# Shaping a minibinder against a C_GCAxxG_C_C family protein

Our target was a C_GCAxxG_C_C family protein from Eubacteriales.

Target sequence: MESRIEQAIARHHKGYNCAQAIVCTYADLFGVDEQTAYKMSEAFGFGMGMMEVCGALTGGLMLAGLQNSAGVETPGSTKATTYKIDRTLGEAFSKATGSLLCSELKGRDTGTMLCSCDDCIRHAARIIEEKLLADAQ

Starting binder: GFGGYYENFIPTEAFDFAIYLFLKYGEDNPELAEALRYIEENFASMSSEERQRHSLQLIRRTLKAAQ

Here is the predicted structure of the unmutated complex.
Amino acid sequence: MESRIEQAIARHHKGYNCAQAIVCTYADLFGVDEQTAYKMSEAFGFGMGMMEVCGALTGGLMLAGLQNSAGVETPGSTKATTYKIDRTLGEAFSKATGSLLCSELKGRDTGTMLCSCDDCIRHAARIIEEKLLADAQ
Amino acid sequence: GFGGYYENFIPTEAFDFAIYLFLKYGEDNPELAEALRYIEENFASMSSEERQRHSLQLIRRTLKAAQ
């Protein structure tokens, strides 16, 4: 598939938070309309509103669930696999950016930024495309 | 303090940080609440410069009030 990284950046610059930028950019691949993606992901921006886990990563984890989950018919059947994907994406993201946490990435306590929001989105989108969406090519 | 690192945020990040600080330190301050409401109500029509300027002002005011 053609890369959508710059589409995610464009959404972020229009006022979508990091999670919204990631989820909305890829939502159509999973049959989710952009309005639903936008609303559902809003609570995850700016480290879930608490500068905790980065919204670019949690947005990617939402996409991982959409791809991997078997859905409501077989509760619990795919959680272990989904959590393994979470771990893979989180480890790749932390390696690329320096942290999972918005507060650390932005340097809230240290004064030193590890990764800008735009670069966090670029890394998350690249990781999503490489590790989650590669089979669609 | 926060060292001023937020002065270089793009407008989207600046607004997110302004909201974060308001919820942490400013919820009980009516003047800060009114400033936030103004940004929320006008964000879509604001230019990028306006979004950043109003957001940075709210950040600074909230931090000052938290002292």
């Amino acid at each position: 598939m053609e890369s959508r990284i710059e589409q995610a950046i464009a959404r972020h610059h229009k006022g979508y938070n990091c999670a919204q930028a990631i989820v909305c950019t890829y939502a159509d691949l999973f049959g989710v309309d952009e309005q639903t993606a936008y609303k559902m992901s809003e609570a995850f921006g700016f480290g879930m509103g608490m500068m905790e886990v980065c919204g670019a990563l949690t947005g990617g984890l939402m996409l991982a669930g959409l791809q991997n989950s078997a859905g409501v018919e077989t509760p619990g059947s795919t959680k272990a696999t989904t959590y393994k994907i979470d771990r893979t994406l989180g480890e790749a993201f932390s390696k690329a950016t320096g942290s999972l946490l918005c507060s650390e990435l932005k340097g809230r306590d240290t004064g030193t930024m590890l990764c800008s929001c735009d670069d966090c989105i670029r890394h998350a989108a690249r990781i999503i495309e490489e590790k989650l969406l590669a089979d669609a090519q | 303090g926060f060292g001023g690192y937020y002065e270089n945020f793009i407008p989207t990040e600046a607004f997110d940080f302004a909201i974060y600080l308001f919820l942490k330190y400013g919820e009980d301050n009516p003047e800060l609440a009114e400033a936030l409401r103004y940004i929320e109500e006008n964000f879509a029509s604001m230019s990028s410069e306006e979004r950043q300027r109003h957001s940075l002002q709210l950040i600074r005011r909230t931090l000052k009030a938290a002292q």

Every structure and binding outcome here came from computation, and none was measured.

## Step 1

We began with Y5V/D16E. Binder Tyr5, in a loop, grazed target Lys106, Gly107 and Gly111, while Asp16, in helix 1, rested against target Phe46. Predicted binding was essentially unchanged, so the start remained our working design. Val5 met target Gly111 and the longer Glu16 also reached target Asn17, without evident benefit.

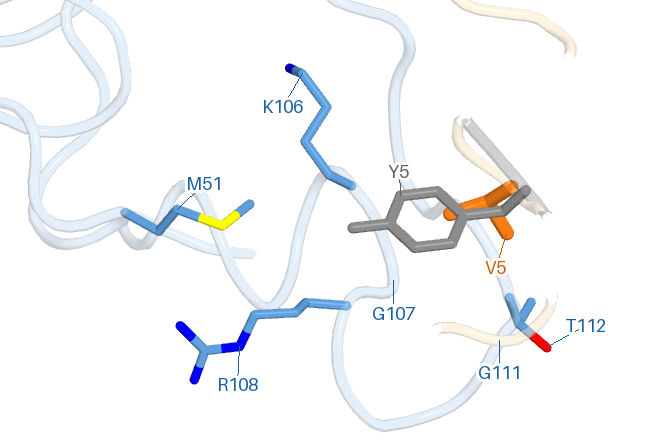
Y5V (old side chain gray, new orange) is shown with target residues in blue, including Lys106, Gly107 and Gly111. Throughout, dashed lines are the polar contacts of just the one model drawn; the text follows the consensus of the predictions, so the two can differ.

## Step 2

Next came F9Y/Y20F/F43S. Binder Tyr20, in helix 1, lay against target Phe46, Met50 and Met51 and hydrogen-bonded to Arg108. Loop residue Phe9 brushed target Lys106 and Met113, and Phe43, in helix 2, brushed target Gly15.

The calculation disfavored this variant. Phe20 kept the hydrophobic contacts but had no hydroxyl for target Arg108, a plausible cost, although the other substitutions also shed light contacts.

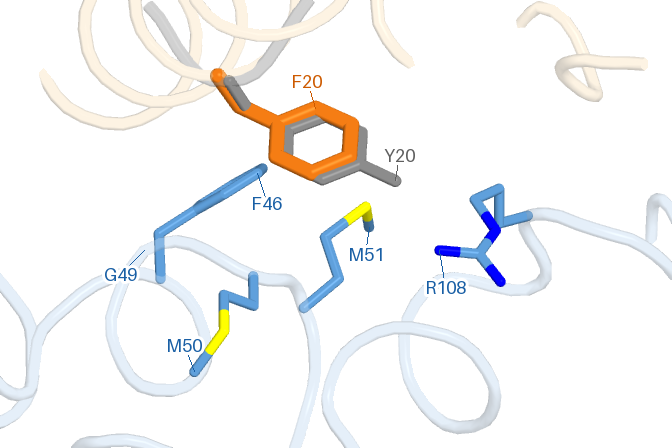
Y20F appears with target Phe46, Met50, Met51 and Arg108.

## Step 3

F9S/I10L/F17K changed the binder's lightly engaged Phe9, its neighbor Ile10, against target His12 and His13, and Phe17, in helix 1 against target Phe46. Predicted binding was reduced. Lys17 still met target Phe46, but both loop positions disengaged. Binder Phe2 also left target Arg108, and Thr12 lost its hydrogen bond to the target backbone, suggesting that the disturbance spread.

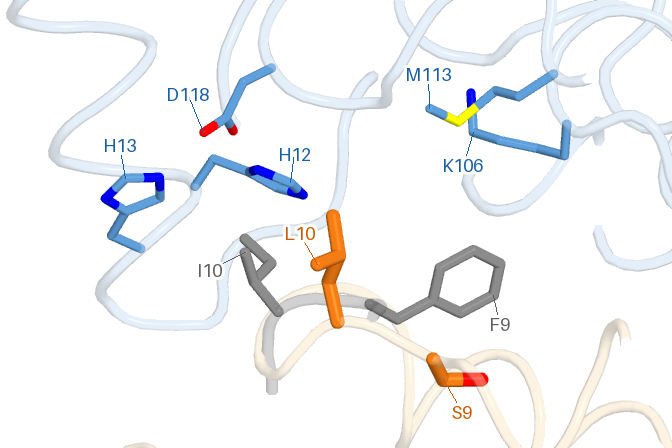
I10L and F9S appear with target His12, His13, Lys106 and Met113.

## Step 4

In G3N/D16E/A35S, only Asp16 had a steady partner, target Phe46; Gly3 sat in the binder's loop and Ala35 in helix 2. The calculation showed no real preference. Glu16 added contact with target Asn17 and a hydrogen bond to the Phe46 backbone, so extra contacts did not guarantee a gain.

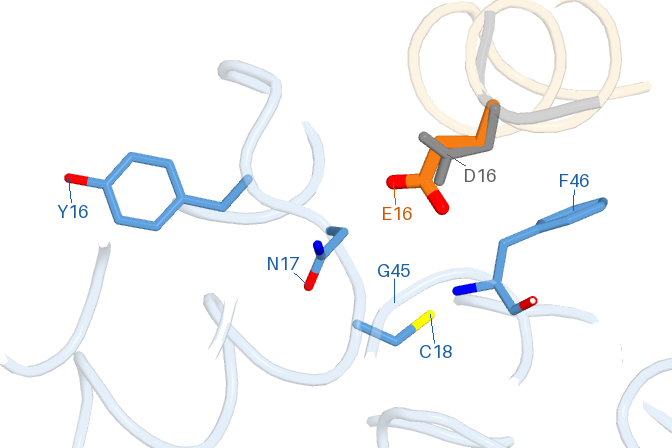
D16E is shown with target Asn17 and Phe46.

## Step 5

What about G3N/Q52K? Neither binder Gly3 nor Gln52, in helix 3, had a lasting target contact. Predicted binding stayed about level. Asn3 only skimmed target Gly111, and Lys52 found no partner.

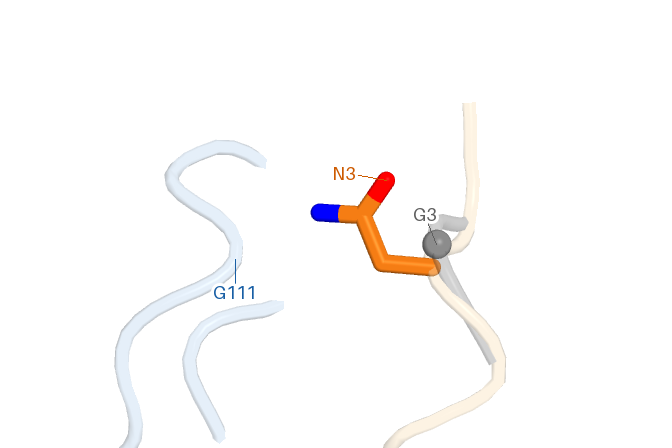
G3N is shown beside target Gly111.

## Step 6

E13V/Y20V altered two helix 1 residues: Glu13, which touched target Cys117 and hydrogen-bonded to its backbone, and Tyr20, on the target's Phe46, Met50 and Met51 patch. The variant was predicted to bind far more weakly, and no reliable complex emerged. Short, nonpolar valines probably could replace neither the reach nor the hydrogen bonds.

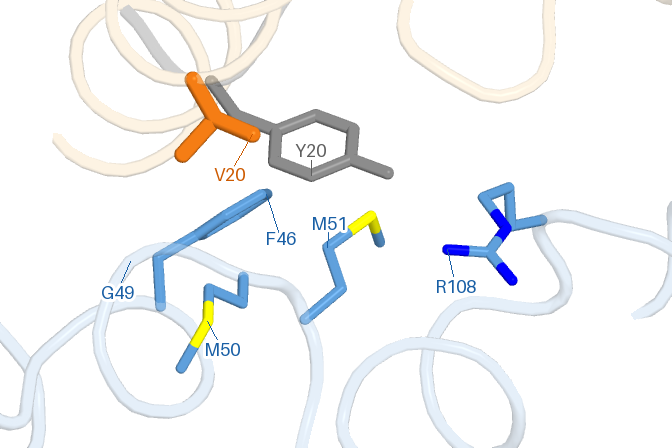
Y20V appears with target Phe46, Met50, Met51 and Arg108.

## Step 7

T12R/Y20V again replaced binder Tyr20, now with Thr12, which sat in helix 1 against target His12 and Gly15 and hydrogen-bonded to the His12 backbone. The pair was predicted to impair binding severely. The binder's placement became uncertain; arginine may have crowded a snug site while valine left the hydrophobic patch underfilled.

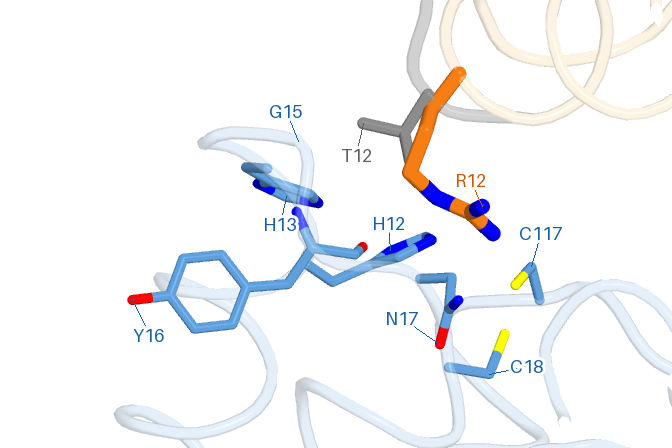
T12R is shown with target His12, His13 and Gly15.

## Step 8

With F2W/F17L/R51A, three contacts were involved: loop residue Phe2 with target Arg108, Phe17 with target Phe46, and a hydrogen bond from Arg51, in helix 3, to the target Lys14 backbone.

Predicted binding hardly moved. That bond vanished, but Trp2 added target Met51, Leu17 held target Phe46, and Thr12 gained a bond to the target Gly15 backbone. Gains and losses may have cancelled.

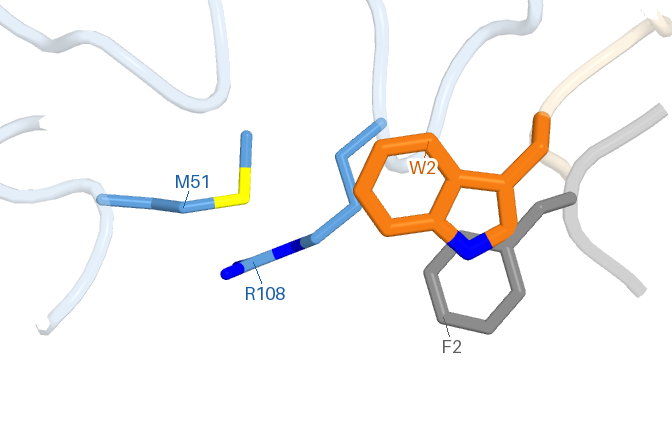
F2W appears with target Met51 and Arg108.

## Step 9

T12H/Y20F revisited the binder residues bonded to target His12 and Arg108. It was strongly disfavored by the calculation, with no dependable binding geometry. Y20F had accompanied a smaller setback in step 2, hinting that the bulky histidine added trouble, though the companion substitutions differed.

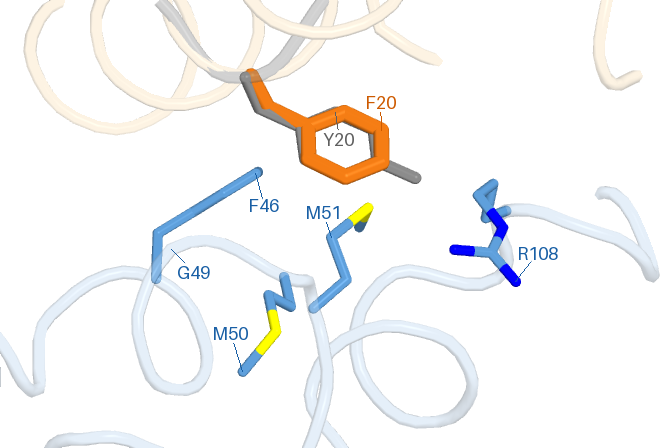
Y20F is shown among target Phe46, Met50, Met51 and Arg108.

## Step 10

Y5K/D16L/F43N replaced two glancing binder aromatics, Tyr5 and Phe43, plus Asp16 beside target Phe46. The result was expected to be a much weaker binder and could not be placed with confidence. Perhaps leucine suited the nearby polar backbone poorly, but no substitution could be singled out.

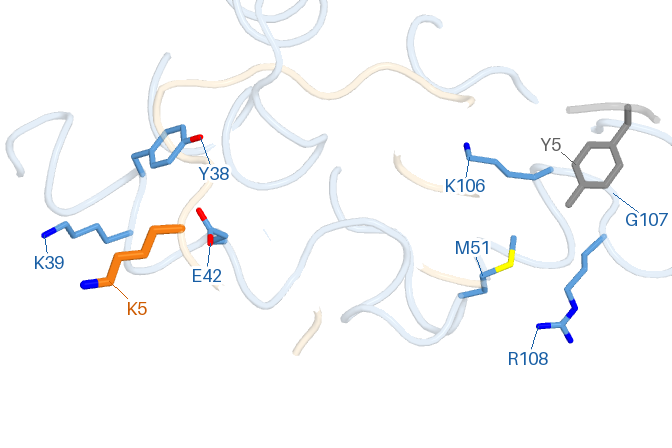
Y5K, laid onto the working design's pose, appears with target residues including Lys106, Gly107 and Arg108.

## Step 11

T12F/E13Y put aromatic rings where the binder hydrogen-bonded to the backbones of target His12 and Cys117. Predicted binding was sharply reduced. No trustworthy arrangement remained, possibly because large rings prevented a close approach to the target backbone.

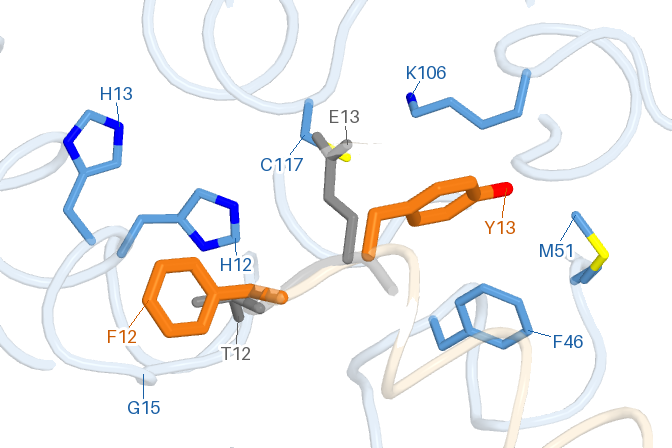
E13Y and T12F appear with target His12, Gly15 and Cys117.

## Step 12

T12Q/E13Y/Y20M changed those same backbone partners along with Tyr20, on the target's hydrophobic patch. The calculation heavily disfavored it and left the contacts unresolved. Glutamine was still polar and methionine hydrophobic, so shape may have mattered too, although Tyr13 could also have been responsible.

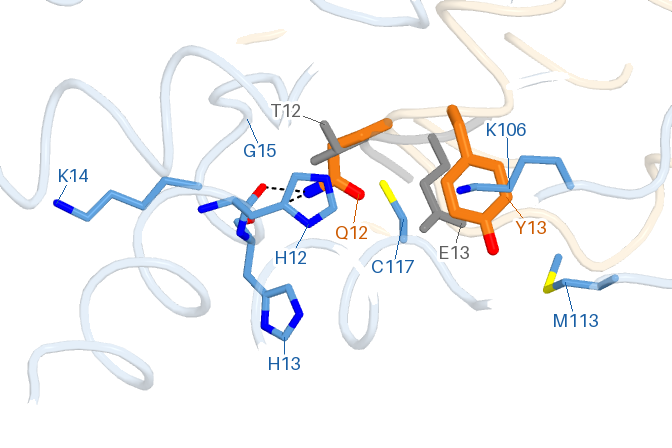
T12Q and E13Y are shown with target His12, Gly15 and Cys117.

## Step 13

D16F/F17I/Y20A exchanged three binder residues that all touched target Phe46. This design was predicted to bind much more weakly, and its position was unclear. Alanine offered little to cover the patch, and a ring one helical turn earlier apparently could not compensate.

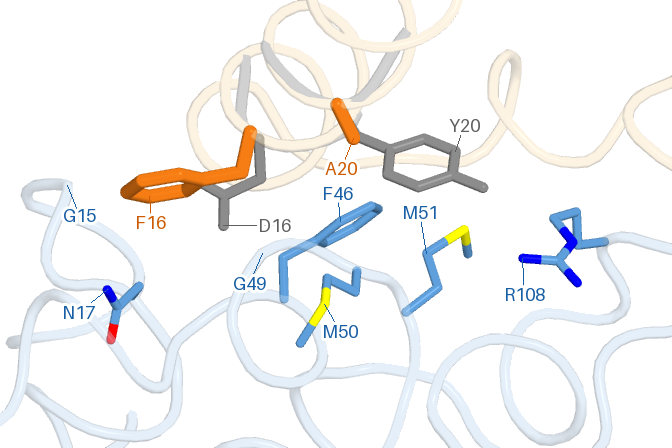
Y20A and D16F, laid onto the working design's pose, appear with target Asn17, Phe46, Met50 and Met51.

## Step 14

Still from the starting sequence came Y5I/N8Q/K24E. Binder Tyr5 grazed target Lys106, Gly107 and Gly111; loop residue Asn8 and helix 1 residue Lys24 had no steady partners.

The trio was predicted to improve binding and became the working design. Ile5 settled against target Met113, a plausible hydrophobic gain. Gln8 and Glu24 made no stable contacts but could have contributed indirectly.

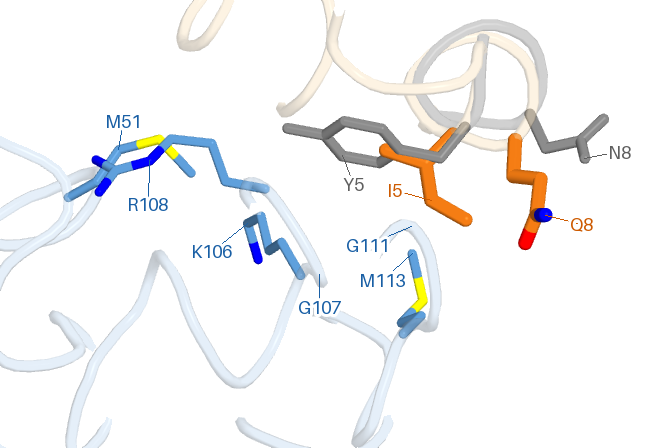
Y5I and N8Q appear with target Lys106, Gly111 and Met113.

## Step 15

F2M/E13H/D16E involved binder Phe2 on target Arg108, Glu13 on target His12 and Cys117, and Asp16 on target Phe46. Predicted binding was reduced, and the variant was dropped. Met2 kept its partner and Glu16 added target Asn17. Binder His13 touched target Phe46, Lys106 and Cys117 but lacked glutamate's backbone hydrogen bond, a likely cost.

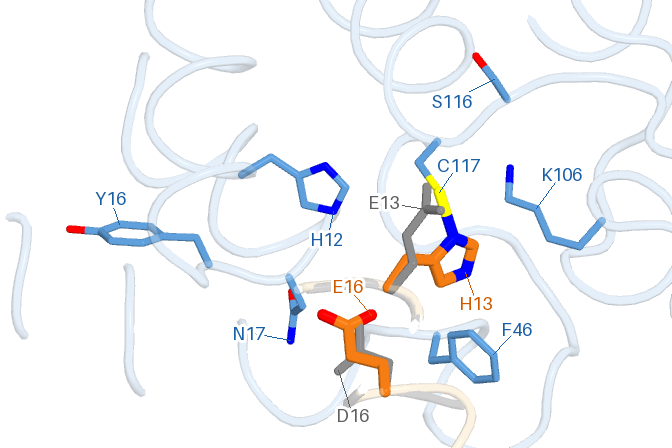
E13H and D16E are shown with target Asn17, Phe46, Lys106 and Cys117.

## Step 16

Then came G3N/I10G/D16E. Binder Gly3 had no partner, Ile10 leaned on target His12 and His13, and Asp16 on target Phe46. The calculation favored the combination, and all three were carried forward.

Asn3 hydrogen-bonded to the backbones of target Gly107 and Arg108 and touched Gly111. Glu16 reached target Asn17 and bonded to the Phe46 backbone, while binder Gly10 let go. Since G3N and D16E had brought no gain in step 4, glycine may have freed the loop to seat Asn3.

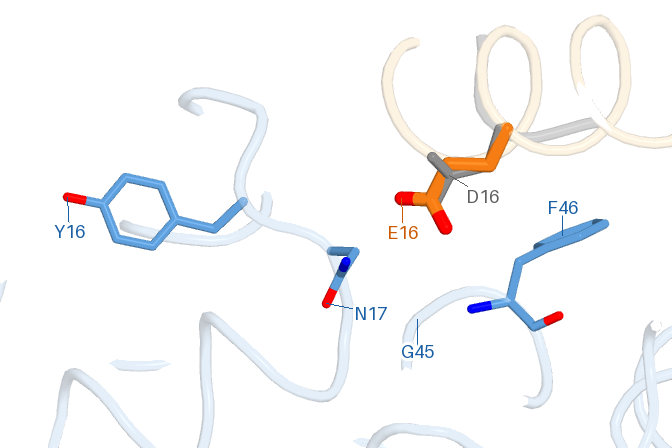
D16E appears with target Tyr16, Asn17, Gly45 and Phe46.

## Step 17

N3W/I5K/R51Q replaced that bonded Asn3, along with Ile5 on target Gly111 and Met113, and Arg51 at target Lys14. It was expected to be a far weaker binder.

Trp3 lay against target Arg108 without the hydrogen bonds, Lys5 merely brushed target Gly111, and Gln51 disengaged. Binder Phe17 also lost target Met51, and Glu13 came near the like-charged target Asp118. These costs probably accumulated.

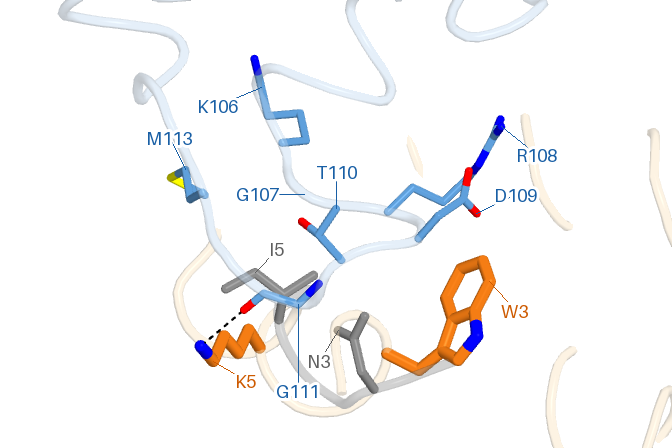
N3W and I5K are shown with target Gly107, Arg108, Gly111 and Met113.

## Step 18

Before Q8M/F9H/Y20R, binder Gln8 skimmed target Met113, Phe9 rested on target Lys106 and Met113, and Tyr20 covered its usual patch. The substitutions were predicted to impair binding greatly, leaving no credible complex. Arg20 would have brought positive charge to a greasy surface beside target Arg108, though His9 may also have hurt.

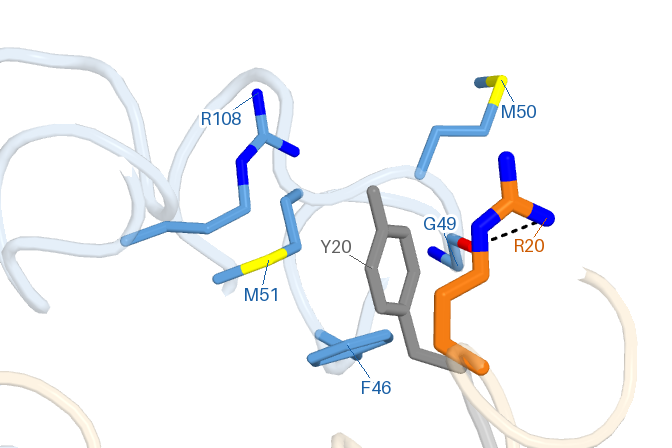
Y20R appears with target Phe46, Met50, Met51 and Arg108.

## Step 19

F2Q/Q52K changed binder Phe2, by now only grazing target Arg108, and the unengaged Gln52. The variant was predicted to bind more tightly, and both substitutions were kept. Neither new residue held a target contact, so the contacts did not explain the gain.

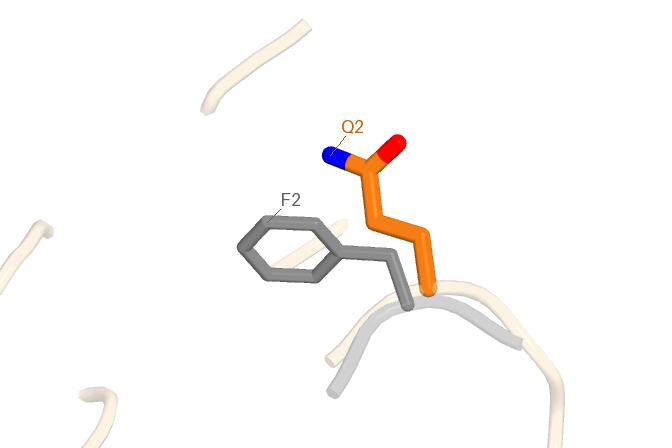
F2Q is shown with no target residue close enough to draw.

## What this target wanted

Step 19 gave the best design, carrying F2Q/G3N/Y5I/N8Q/I10G/D16E/K24E/Q52K. It was predicted to bind far more tightly than the start, with a confidently modelled interface.

Final binder: GQNGIYEQFGPTEAFEFAIYLFLEYGEDNPELAEALRYIEENFASMSSEERKRHSLQLIRRTLKAAQ

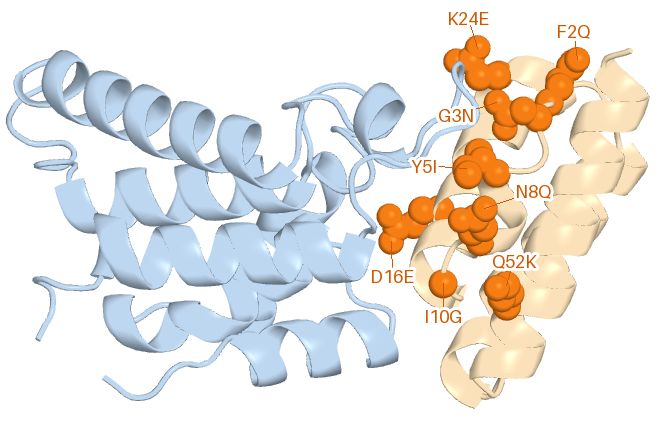
The final complex shows the target in pale blue and the binder in pale orange, with side chains changed from the start as orange spheres.

So what did the predictions favor? Substitutions always came in groups, so these lessons were inferences. In binder helix 1, they favored small, polar Thr12 against the target His12 backbone, and Glu13, which ended up bonded to target His12 while touching Cys117. Tyr20 supplied a ring for target Phe46, Met50 and Met51 and a hydroxyl for Arg108. Beside it, target Phe46 suited an acidic residue at binder position 16 and a hydrophobic one at 17.

In the binder's loop, the favored combination placed Gly1 and Asn3 in hydrogen bonds with the target Arg108 backbone and hydrophobic Ile5 and Phe9 around target Met113, with flexible Gly10 following. Binder Arg51 bonded to the target Lys14 backbone, though one variant tolerated its loss.

The predictions argued against combinations that enlarged Thr12, replaced Glu13 or Tyr20, made position 16 hydrophobic, or put lysine at position 5.